Interviewer: The target is an HTH hxlR-type domain-containing protein.

Target sequence: MKKPVKSPNSRSKPVKATPAKTKPAATKTHRSLCPINLALEAIGDNWSMLIVRDLMLRGHNSYQGFLRSEEKIATNILADRLVKLEQNGLITKSADPSDKRKFIYALTERGADLAPLLVEMALYGLKYEPLANMAKEVVLDMQKNKQTFAQRLTRNFTPKTKIKPAPKKADLDPVEETLSLF

Starting minibinder sequence: SKEEQLRRLNGKTSGLMQFLVGGVPVAELLKSDNPDVAEIARQAESMSPAEQFEFMTKLYVRLRAEEEELERQ

Predicted complex (target, then binder):
């Protein structure tokens, strides 16, 4: 009764010498096929996820906008990372309709799917890096509602809704006055 | 419709996250393509940086509460 249902994996890898000449141009090489490694190959440098952060959180989508981030990315690095992100299908590049010499960048659906990862990165930094700072109410919401928080990073804004003029009320606290506009 | 209300609330809370999480200054939010976000920025424009932070945090909390209540309906 010892019929091992499965043969031991004595490395029976079918890494057959498939004629390399039949697929050389279409095959992209990877360090490994581990899913963590594949993600790192696309986004695992110091800058790619910060560009993604800026696209999600800053509402800016231009080369000059990315250059103004506090981390101060060098121009040659930014140009290289934008090309890499586009090649990996995470962002698109299109001409700016208001200035054809400039480009607008946007997340793809695949790029927007990085939002949960960005949330987990932020939570890790908040837990272990003593200089990390964020309003405690926001941190609590992010911890309790990770998925909806991540969705808010990528939600489309409601455009073009006409805002009704607010009646002016003396003594209205600013939060209540702002809420009354909606 | 509730779907439209929720979408509008999500736009506002997402816009507030640009300030509260992304560090986008009020001056830049004034230029938002989302008119609700631009209006929020206008309400905060004359405040000091500390007042802006408090205002945006309180507004976020209130809008999140509305968002959660609407989702339960």

Designer: All structures and binding effects here are predictions, and none is measured.

Interviewer: What happens on changing the binder's leucine 63 to proline?

Designer: Computed binding goes down. Leu63, in helix 4, rests against target Leu179, and the variant has no reliable pose. Proline lacks a backbone amide hydrogen and probably disrupts the helix.

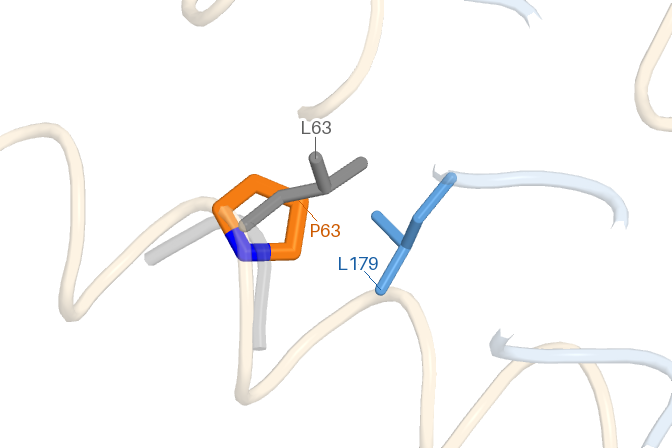
Leucine 63 to proline, overlaid on the parent pose near target Leu179, with the old side chain gray, the new orange and target residues blue. These views use one predicted model apiece and draw its polar contacts as dashes; only those that persist from model to model count as bonds in the text.

Interviewer: And phenylalanine 53 to leucine?

Designer: The modelled interface improves, making this the parent sequence. Phe53, in helix 4, touches target Ala135, whereas leucine has no lasting partner. The contacts don't explain the gain.

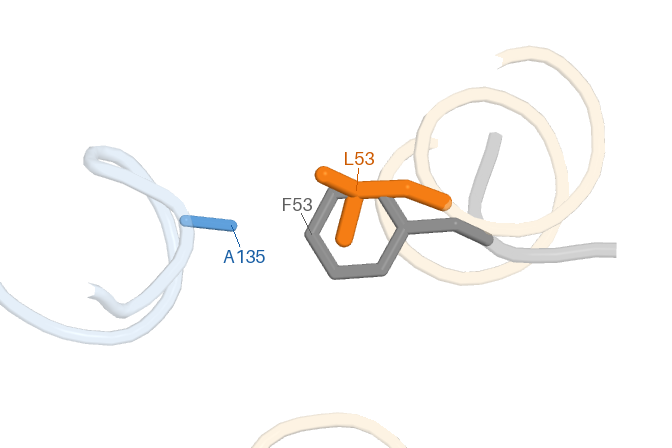
Phenylalanine 53 to leucine, with target Ala135.

Interviewer: What about arginine 64 to lysine?

Designer: It underperforms in silico, so arginine stays. Either residue reaches from helix 4 to form a salt bridge with target Asp141, close to the like charge of target Arg152. Arginine's broader charged group may suit the aspartate better, but the contacts don't distinguish them.

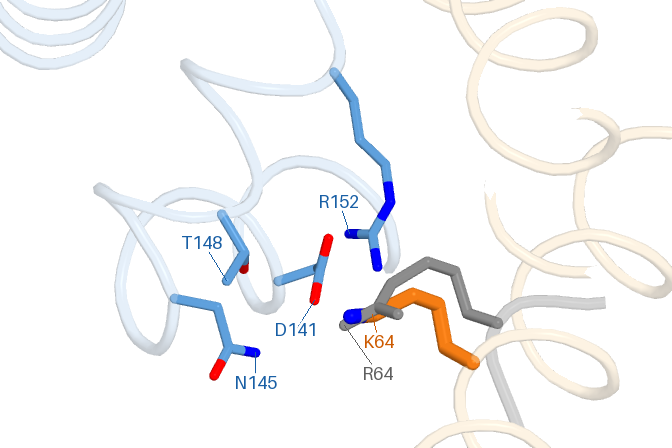
Arginine 64 to lysine, with target Asp141 and Arg152.

Interviewer: Glutamine 43 to arginine, together with tyrosine 60 to glycine?

Designer: That variant is predicted to bind far worse, and its placement is uncertain. Binder Gln43, in helix 3, only grazes the target around Thr178. Tyr60, in helix 4, lies against target Val138 and Asp141 and hydrogen-bonds to Asp141 and Arg152. Trading that ring for flexible glycine is the likelier cause, though neither substitution is isolated.

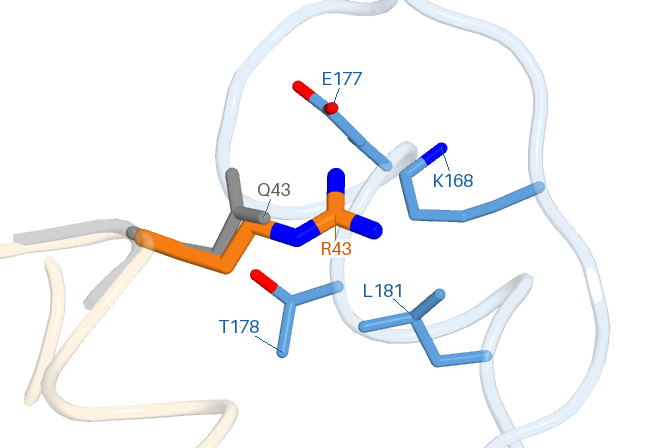
Glutamine 43 to arginine, overlaid on the parent pose near target Thr178 and Leu181.

Interviewer: How does tyrosine 60 to phenylalanine fare?

Designer: The modelled interface deteriorates, so tyrosine stays. The ring still meets target Val138 and Asp141, but without the hydroxyl both hydrogen bonds disappear. The pose shifts, and binder Ser14 loses its bond to the backbone of target Arg152. The hydroxyl seems to add something that packing alone cannot.

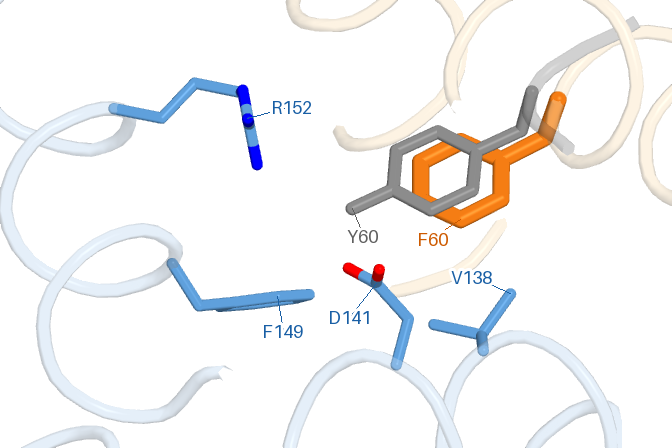
Tyrosine 60 to phenylalanine, with target Val138, Asp141 and Arg152.

Interviewer: Threonine 57 to valine, plus glutamate 71 to lysine?

Designer: Computed binding goes up, and both helix 4 substitutions join the parent sequence. Valine retains threonine's contact with target Glu137, and Lys71 brushes target Thr148, where glutamate had no stable partner. The binder repositions, taking its Glu68 away from target Asp141. Less repulsion may help, but neither substitution can be credited separately.

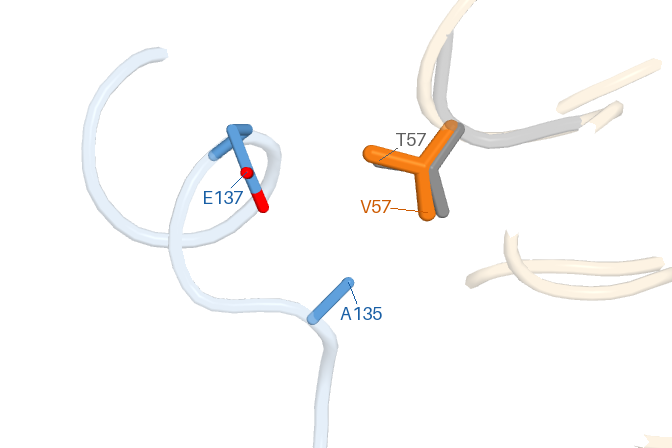
Threonine 57 to valine near target Ala135 and Glu137, with the old binder overlaid on the new pose.

Interviewer: What of asparagine 10 to aspartate with valine 21 to lysine?

Designer: Together they are predicted to be very harmful, leaving no dependable pose. In the parent's helix 1, Asn10 touches target Arg155, while Val21 nestles among target Leu57, Met134 and Phe149. Burying a charge in that hydrophobic patch would plausibly be costly.

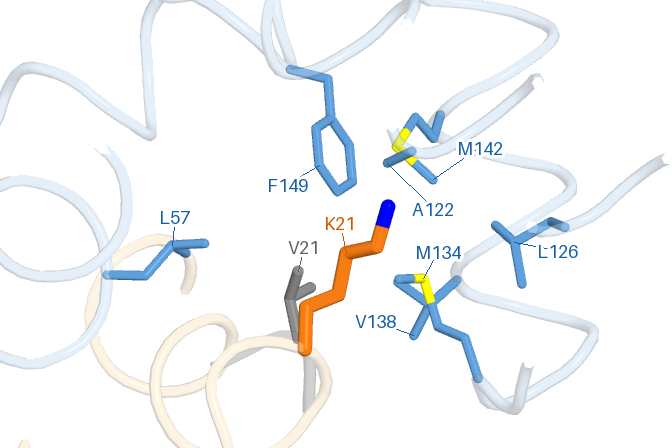
Valine 21 to lysine, overlaid on the parent pose near target Leu57, Met134 and Phe149.

Interviewer: And arginine 7 to glutamine?

Designer: It is predicted to be harmless, but brings no gain and isn't kept. Binder Arg7 only skims target Arg155, and glutamine makes no persistent contact. Target Arg152 gains binder Asn10, Thr13 and Glu67 as partners while losing contacts with Tyr60 and Arg64, perhaps an even trade.

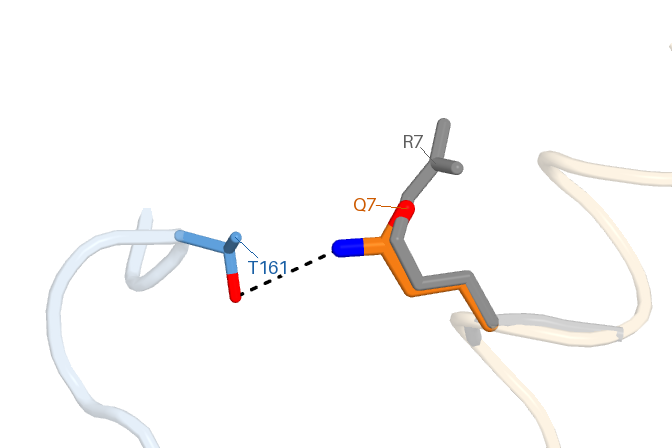
Arginine 7 to glutamine near target Thr161, with the old binder overlaid on the new pose.

Interviewer: Glycine 22 to glutamate, combined with arginine 64 to lysine?

Designer: Computed binding goes down sharply, with no trustworthy pose. The backbone of Gly22, in helix 1, hydrogen-bonds to target Arg58, and Arg64 pairs with target Asp141. Lysine was already unfavorable alone. The larger drop suggests that glutamate adds harm, possibly by crowding a close backbone approach.

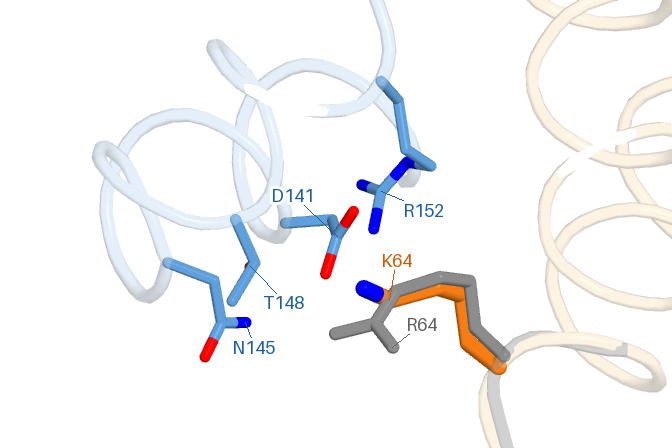
Arginine 64 to lysine, overlaid on the parent pose near target Asp141 and Arg152.

Interviewer: How about serine 14 to tryptophan and tyrosine 60 to isoleucine?

Designer: This variant underperforms badly in silico and cannot be placed with confidence. Binder Ser14 bonds to the backbone of target Arg152 and touches Arg155, where tryptophan may be too bulky. Isoleucine lacks the ring and hydroxyl that Tyr60 offers target Val138 and Asp141. Either substitution could be responsible.

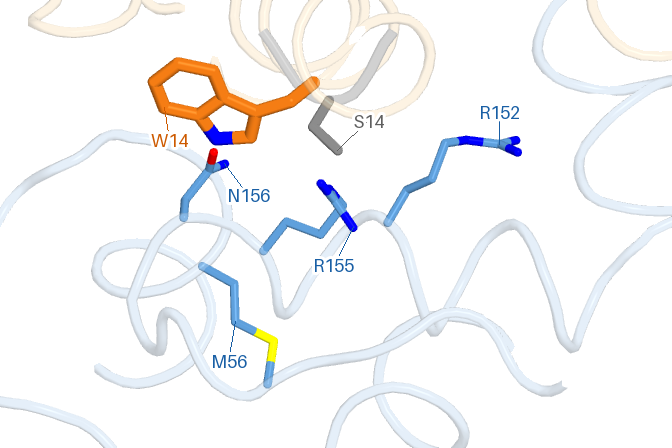
Serine 14 to tryptophan, overlaid on the parent pose near target Arg152 and Arg155.

Interviewer: What does serine 14 to glutamine do?

Designer: Computed binding holds about level, so serine stays. Glutamine leans on target Arg152 instead of bonding to its backbone. In the shifted pose, binder Asn10, Thr13 and Glu67 engage that arginine, while Tyr60 loses its bond to it and Val21 leaves target Phe149. Serine's hydrogen bond appears replaceable.

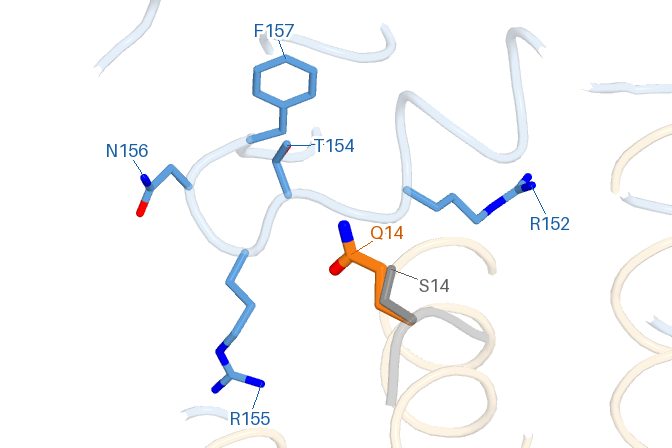
Serine 14 to glutamine, with target Arg152 and Arg155.

Interviewer: And asparagine 10 to aspartate by itself?

Designer: It outperforms the parent sequence in silico and replaces it. Where asparagine simply touched target Arg155, aspartate forms salt bridges with both Arg152 and Arg155. Binder Thr13 and Glu67 also engage Arg152, although Ser14 and Tyr60 lose their bonds to it and Gln18 leaves target Leu57. Charge pairing probably drives the gain, which points to Lys21 as the problem in the earlier pair.

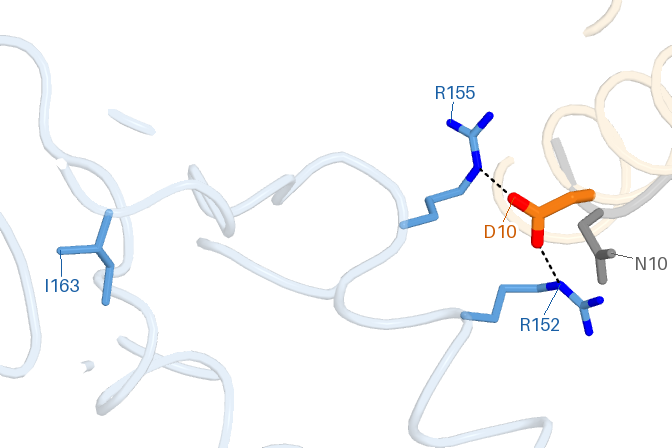
Asparagine 10 to aspartate, with target Arg152 and Arg155.

Interviewer: Glycine 15 to alanine, alongside lysine 71 to arginine?

Designer: Predicted binding is essentially unchanged, and neither is carried forward. Position 15, in helix 1, has no consistent target contact with either residue. The pose moves, and Arg71 sits near the like charge of target Arg152, where lysine had brushed Thr148. Neither adds an evident attraction.

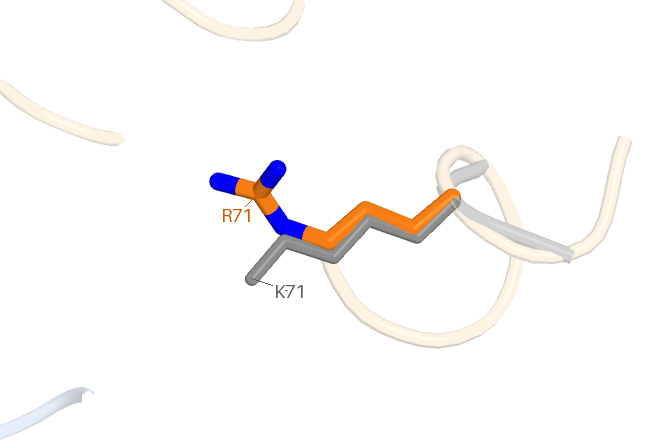
Lysine 71 to arginine, with the old binder overlaid on the new pose.

Interviewer: What about threonine 13 to leucine with methionine 17 to isoleucine?

Designer: The pair is predicted to be helpful and enters the parent sequence. In helix 1, Leu13 keeps threonine's contact with target Arg152, while Ile17 retains target Phe149 and Arg152 but gives up Leu153. Binder Gln18 now meets target Arg58, and Ser14 no longer touches Arg152. The new side chains may fit better around the aromatic ring and arginine's nonpolar stem, though their separate effects are unknown.

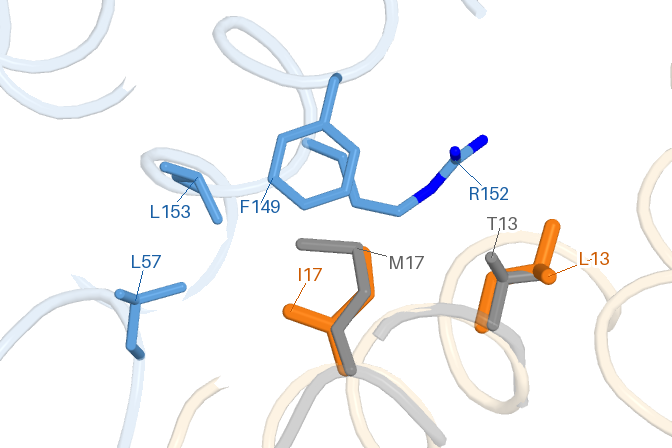
Threonine 13 to leucine and methionine 17 to isoleucine, with target Phe149, Arg152 and Leu153.

Interviewer: And tyrosine 60 to phenylalanine with arginine 64 to methionine?

Designer: The modelled interface deteriorates greatly. Both residues still touch target Asp141, but the hydrogen bond and salt bridge to it are gone. Binder Gln18 also leaves target Arg58, and binder Glu28 loses its bond to target His60. Covering a carboxylate while removing its polar partners is a likely penalty.

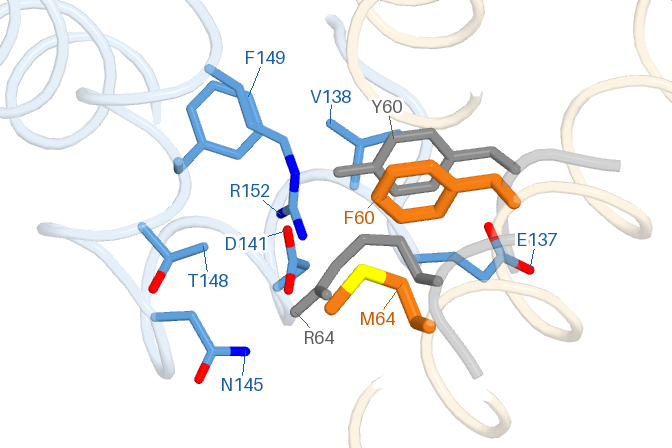
Tyrosine 60 to phenylalanine and arginine 64 to methionine, with target Val138, Asp141 and Arg152.

Interviewer: Which design comes out best overall?

Designer: The one carrying Asp10, Leu13, Ile17, Leu53, Val57 and Lys71. It is predicted to bind far better than the start, with a confidently modelled interface.

Its sequence: SKEEQLRRLDGKLSGLIQFLVGGVPVAELLKSDNPDVAEIARQAESMSPAEQLEFMVKLYVRLRAEEEELKRQ

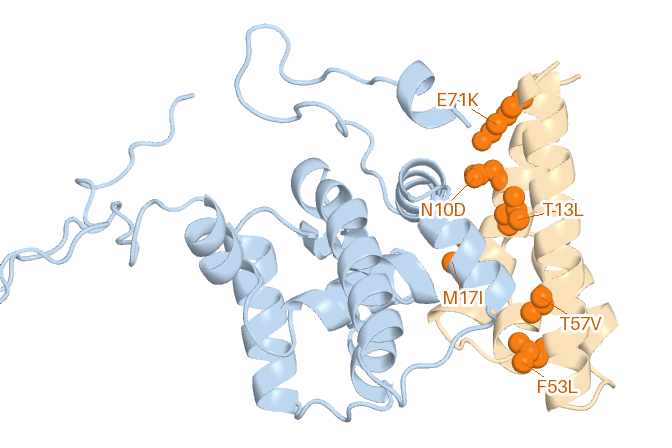
The final complex, with the target pale blue, the binder pale orange and side chains that differ from the start as orange spheres.

Interviewer: So what does this target want from a binder?

Designer: On helix 1, the predictions favor aspartate at 10 for target Arg152 and Arg155, leucine at 13 with isoleucine at 17 around target Arg152 and Phe149, and nonpolar Val21 against target Leu57 and Met134. They also favor keeping Gly22, whose backbone bonds to target Arg58.

On helix 4, they favor Tyr60 and Arg64 as polar partners for target Asp141, where even conservative substitutions lower computed binding. They argue against proline within this helix, a charge at 21 and, less certainly, glutamate at 22.